# Side-chain replacements in a minibinder against a DUF6705 protein

The target is a DUF6705 family protein from an unclassified Chryseobacterium.

Target sequence: MKKVLLIMIIALSNLYHAQTQIASIEFVAKCVVDKSYCLEDYNYVKDVNHLLDKYTGTWKGTLNGKNYEFSFVKKEKFESEYSNIKWDMLIGRVRITNQSGVVEYDDFNKSDNDANWGTNFQGDLKTYLMTFSGNKVGCNDTGYLYLSEPSPSNKMKIDFYQIADIVSKDCSNFQTTIPVNKIIYLTKQ

Starting binder sequence: MVEVKRVKIEPREDYFVVVYEDEFGNIAKYYVKAKEAVLELGDKILRLVRYEDGSFTFELEEA

Co-folded model of the target and the binder:
């Protein structure tokens, strides 16, 4: 009797938790800035107003003699194994080619799970943040890409910030996969 | 300061996968290829050390 009732209560609770509660990307971005208005219990952050669409596609630029090709693909209801919240987000990939035409970095063949994940907008809804980890070994090659709002002429600025430093005496000559604090000017293809 | 809800560390042969979820549900996933790392993850500091024998330690503390 009690075990059957407990199983039924657990089953009803699971059904209730399966119900979709949607927050817009705008709501979450503004909630980060002002927590007094945050409502909880959403399980899907949706791009209701298509804010991500202008960032999508293939974008090319150069910096210090290297060619950068970025691919941003919008994924709806992206599910990770790490969270119960689904997101509309960008998945990013980059190919970097040096002056001699040699490909130095290329993550285009990575699955969505292994590629670079979008996270959120800054509060102004114009700068979009994505994680990025390069292939350089020994020092910190991990951080955030900042995607500035594309212009009407299909131009975008992107730059890279490392997350937290590793205190090491020999990192002064370390070169990250994407240069830190250097703007890459991109044109949509 | 953003509150971190969960941190998961998946050690690999020569790198760590570090994943965190913040209080808003944002997920950040990183590959850390350093032998030692101090990562500022919202309101947390994650310290990672990999030793010569392949073992590792980590410590999570308030920022």

All structures and effects on binding described here come from computer modelling, with none measured experimentally.

## Y31K

How does the starting binder, our first template, respond to Y31K in its third strand?

Result: The replacement is predicted to be tolerated, and the template stays. Lysine approaches the like-charged target K110, but keeps tyrosine's packing on target S133 and backbone hydrogen bonds to S133 and T142. Backbone bonds need no particular side chain, which may explain the tolerance.

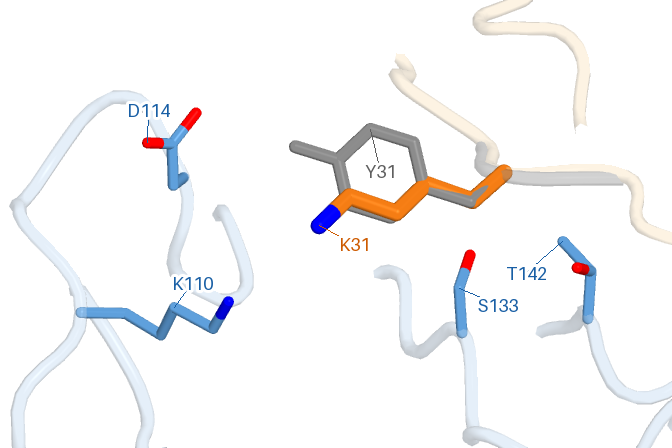
Y31K near target K110, D114, S133 and T142, with the old side chain gray, the new one orange and target residues blue. These views use one predicted model apiece and draw its polar contacts as dashes; a bond that most other predictions lack is treated as absent in the text.

## A34I

What does a larger side chain, A34I, do in a binder loop?

Result: Predicted binding is essentially unchanged, so alanine stays. Both residues touch target C139, and isoleucine also reaches N140, without evident benefit.

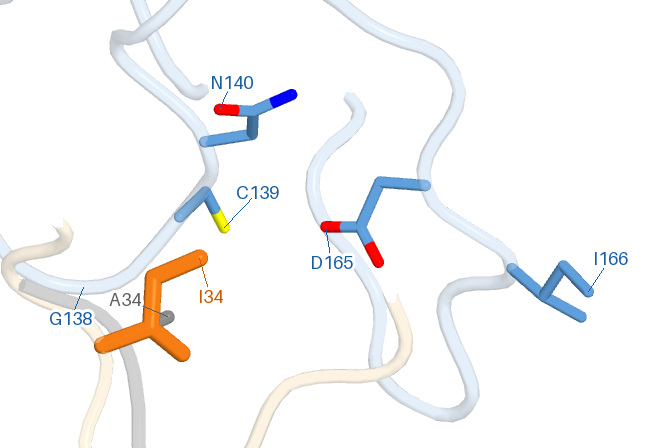
A34I beside target G138, C139, N140, D165 and I166.

## V2L/K8T

What follows from V2L/K8T in the binder's opening loop and first strand?

Result: This mutant is predicted to bind better and becomes the template. Neither residue at position 2 makes lasting target contact, and threonine lies against target Y82 as lysine did. Binder Y20 even loses its hydrogen bond to target Y144, so the contacts leave the gain unexplained.

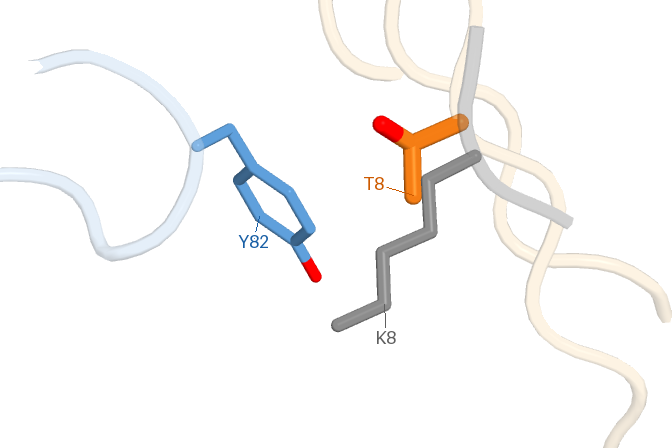
K8T beside target Y82.

## E23K/A28E/K29R/E36D

How does the binder take E23K/A28E/K29R/E36D, which rearranges its charged groups?

Result: Predicted binding is far worse, with no reliable placement on the target, and the template is kept. E23K reverses the charge that paired with target K35, while A28E puts an acid where alanine touched target Y144. Either could hurt, but neither is separated from the changes at K29, which lay on target W117, and the peripheral E36.

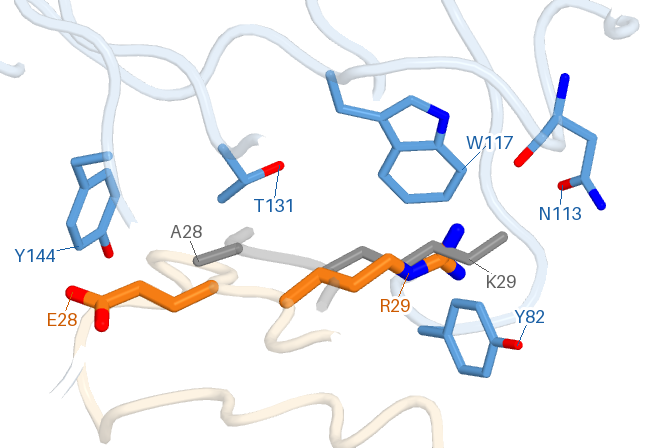
K29R and A28E laid onto the template's pose, near target Y82, N113, W117, T131 and Y144.

## I27T/Y30F/K33G/E36R

What happens with I27T/Y30F/K33G/E36R, along the binder's third strand and beyond?

Result: The combination is predicted to be severely damaging and is dropped. Its bound position is uncertain, leaving only the old contacts as clues. Threonine makes the residue against target S83 and W117 more polar, phenylalanine lacks the hydroxyl that bonded to target Y144, and glycine removes the side chain against target N135 and V137. No single cause is established.

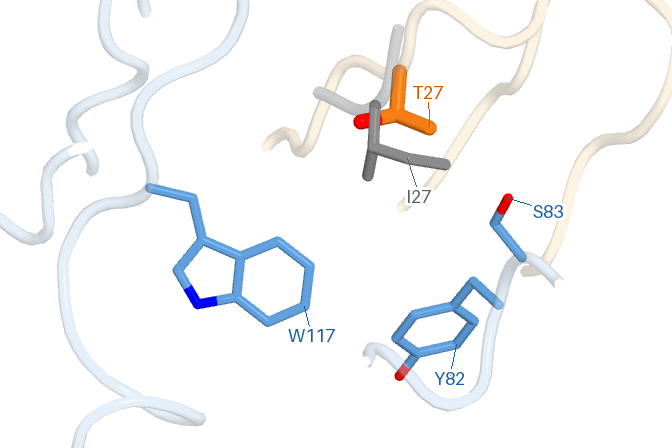
I27T laid onto the template's pose, near target Y82, S83 and W117.

## K33I

How does the binder loop fare with K33I alone?

Result: The replacement is predicted to be advantageous and enters the template. Isoleucine keeps lysine's packing on target N135 and V137, though a backbone hydrogen bond to target G138 disappears. Binder E36 gains a hydrogen bond to target S168, and binder L39 meets target A164. A nonpolar side chain plausibly suits the valine surface better than a charged one.

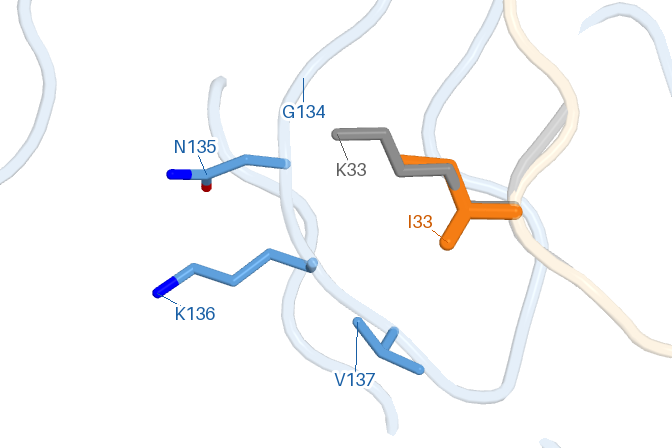
K33I beside target G134, N135, K136 and V137.

## F24Y/I33L

What comes of changing two binder loops with F24Y/I33L?

Result: The mutant is predicted to bind much worse and is set aside. F24 rested against target C31, V32, K35 and C38, whereas tyrosine trades the K35 packing for a hydrogen bond. Leucine retains isoleucine's contacts, adds target K136 and restores the backbone bond to G138. These contacts do not readily explain the loss.

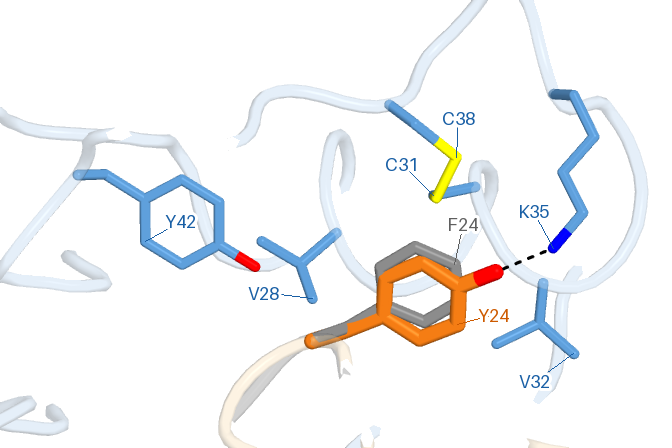
F24Y among target V28, C31, V32, K35, C38 and Y42.

## F24Y

What does F24Y do by itself?

Result: It is predicted to be strongly damaging, so phenylalanine remains. Tyrosine keeps the backbone hydrogen bond to target Y42 but no longer packs against K35 or C38. The added hydroxyl probably fits poorly in this largely nonpolar patch, and could account for the previous mutant's loss too.

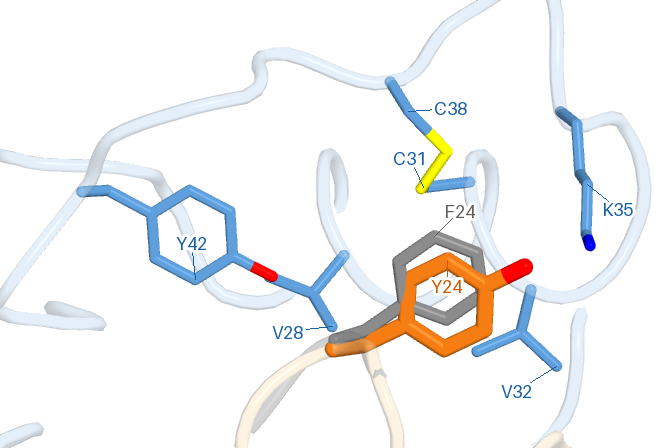
F24Y alone, with target V28, C31, V32, K35, C38 and Y42.

## N26I/Y30I

How does the binder's third strand respond to N26I/Y30I?

Result: Predicted binding falls sharply, no dependable complex emerges, and the template stands. N26 touched target W87, while Y30 covered target T131, T142, Y144 and I163 and hydrogen-bonded to Y144. Isoleucine cannot supply that bond, a possible cost, although this pair cannot tell us which replacement matters.

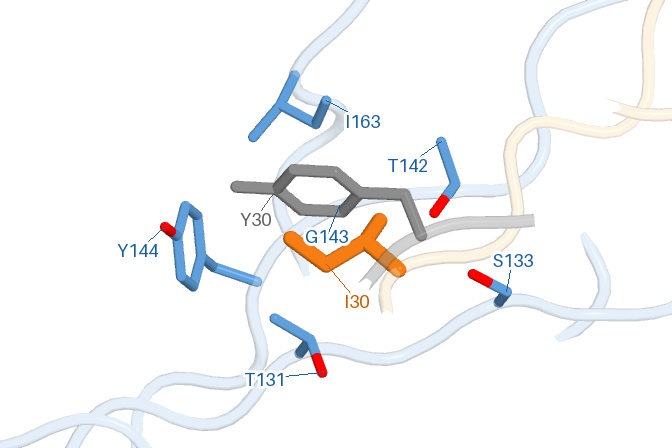
Y30I laid onto the template's pose, near target T131, S133, T142, G143, Y144 and I163.

## E23D/A28G/K29R/I33L

What is the effect of the chemically modest replacements E23D/A28G/K29R/I33L?

Result: Together they are predicted to be very damaging, and none is adopted. The shorter aspartate loses the salt bridge to target K35, although binder E3 forms one instead. Glycine gives up alanine's slight contact with target Y144 and may loosen the strand. Arginine adds a hydrogen bond to the backbone of target A115, and leucine packs as isoleucine did. The responsible change is not isolated.

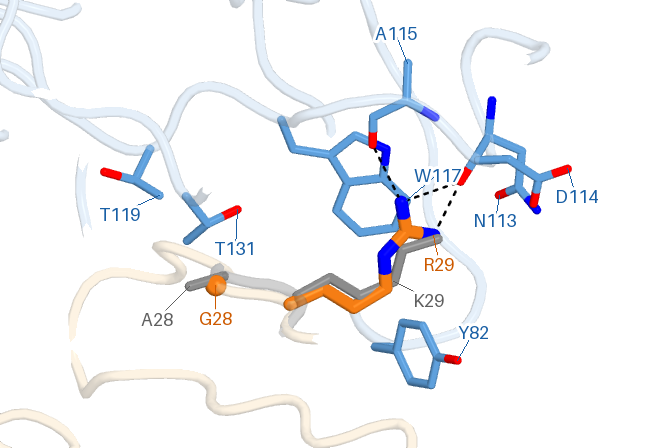
K29R and A28G near target Y82, N113, D114, A115, W117, T119 and T131.

## A28S/Y30I/I33L/E40L

Where does A28S/Y30I/I33L/E40L leave the binder?

Result: Better binding is predicted, making this the new template. I30 keeps the packing on target T131, T142 and I163 but leaves Y144, which now hydrogen-bonds to binder S28 and Y20. L33 still touches target N135 and V137. In the fourth strand, E40 only grazed target I163, whereas leucine rests on A164 and forms a backbone hydrogen bond with it.

Serine may take over tyrosine's polar role, which would help explain why Y30I fares differently here. The gain still belongs to the whole set.

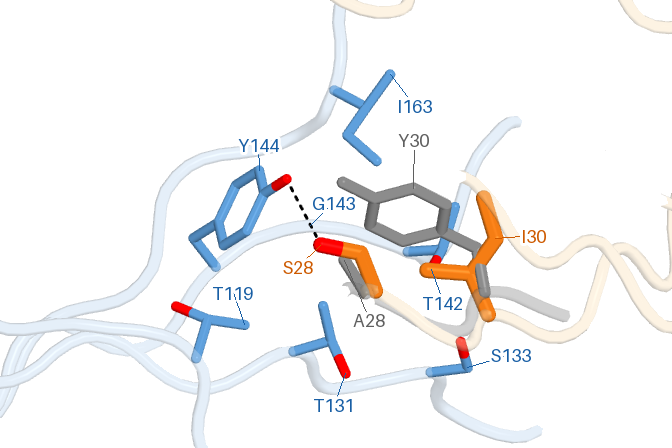
Y30I and A28S near target T119, T131, S133, T142, G143, Y144 and I163.

## I27A/Y31H

What happens when I27A/Y31H shrinks two binder side chains?

Result: The pair is predicted to be tolerated, leaving the template as it is. Alanine only brushes target S83 and W117, where isoleucine packed. Histidine loses tyrosine's hydrogen bond to the backbone of target D114 but keeps the S133 contacts. New contacts, including binder F24 against target V28, may compensate.

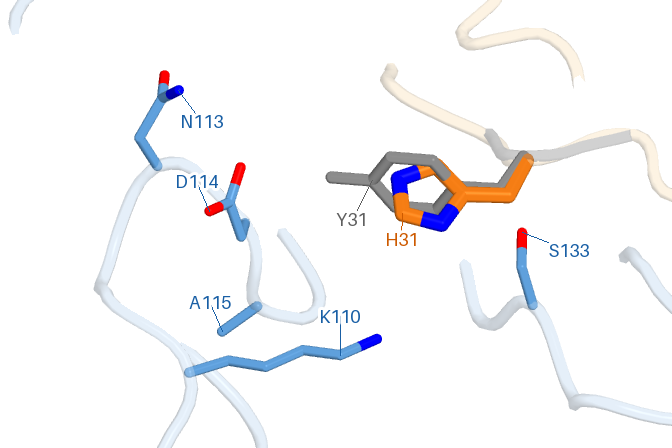
Y31H near target K110, N113, D114, A115 and S133.

## F24Y/L41M

How does this template respond to F24Y/L41M?

Result: The mutant is predicted to bind worse and is not kept. Tyrosine again loses the packing on target K35, and methionine abandons leucine's contact with target I163. Backbone bonds from binder V38 and L40 to target D165 and A164 also vanish. Both replacements may contribute.

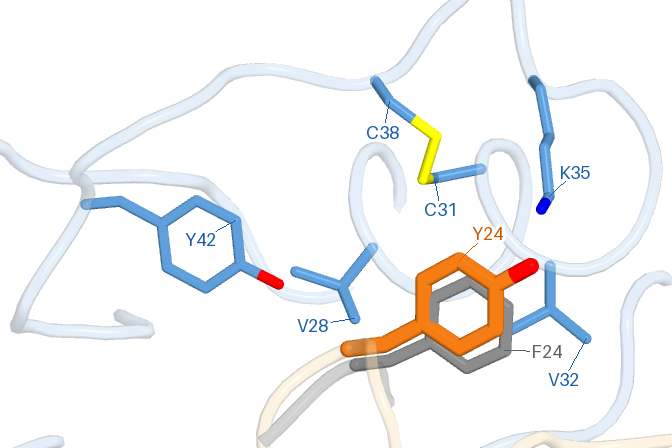
F24Y beside target V28, C31, V32, K35, C38 and Y42.

## Y31E

What does an acid, Y31E, do at the site where lysine and histidine were tried?

Result: Predicted binding hardly moves, so tyrosine stays. Glutamate gains a salt bridge with target K110, loses the bond to D114 and preserves the S133 contacts. With either charge tolerated, the backbone seems to matter most here.

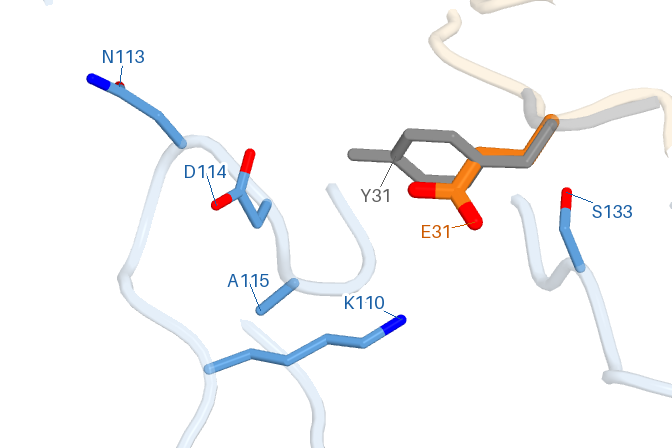
Y31E near target K110, N113, D114, A115 and S133.

## N26I

How does N26I fare alone in the current template?

Result: It is predicted to be advantageous and is carried forward. Asparagine touched target W87 and N120, and isoleucine also reaches V28 and T119. Broader nonpolar packing apparently outweighs the loss of binder G25's backbone bond to W87. Both N26I and Y30I are now present, so their earlier poor showing evidently depends on the surrounding sequence.

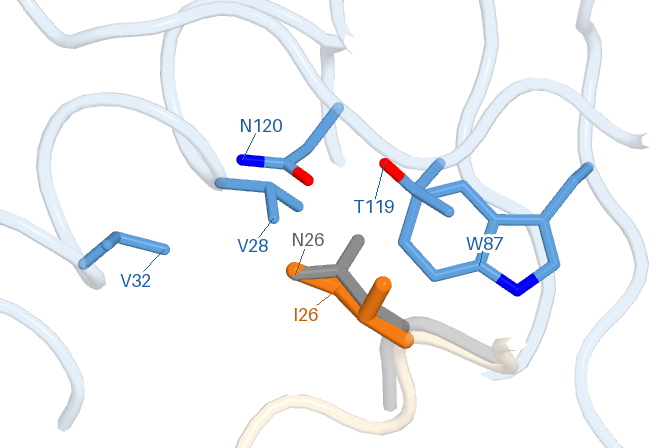
N26I among target V28, V32, W87, T119 and N120.

## What this target wants from a binder

The best design overall carries V2L/K8T/N26I/A28S/Y30I/K33L/E40L. It has a confidently modelled interface and is predicted to bind far better than the start.

Final binder sequence: MLEVKRVTIEPREDYFVVVYEDEFGIISKIYVLAKEAVLLLGDKILRLVRYEDGSFTFELEEA

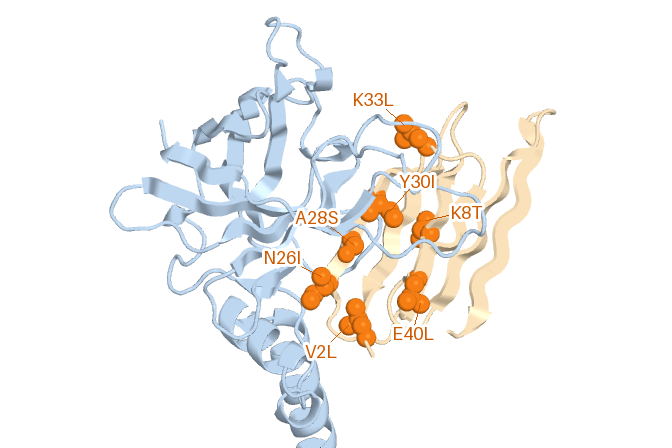
The final complex, with the target pale blue, the binder pale orange and side chains that differ from the start as orange spheres.

The predictions favor nonpolar binder side chains at several sites: phenylalanine at 24 against target C31, V32, K35 and C38, isoleucine at 26 against V28 and W87, and isoleucine or leucine at 33 against V137. Binder I30 and leucines 39 to 41 cover the target surface around I163, while the fourth strand makes backbone bonds with target A164 to I166. The evidence for I30 and L40 comes only from combined replacements.

The favored design also offers target Y144 hydroxyl partners in binder S28 and Y20, pairs binder E23 with target K35, and lays binder K29 on target W117. Binder position 31 accepts varied side chains, and enlarging position 34 to isoleucine brings no predicted benefit.

The clearest thing to avoid is tyrosine at binder position 24. The predictions also suggest caution, on evidence from combinations only, about changing E23, K29 or L41, or removing Y30's hydroxyl without giving target Y144 another partner.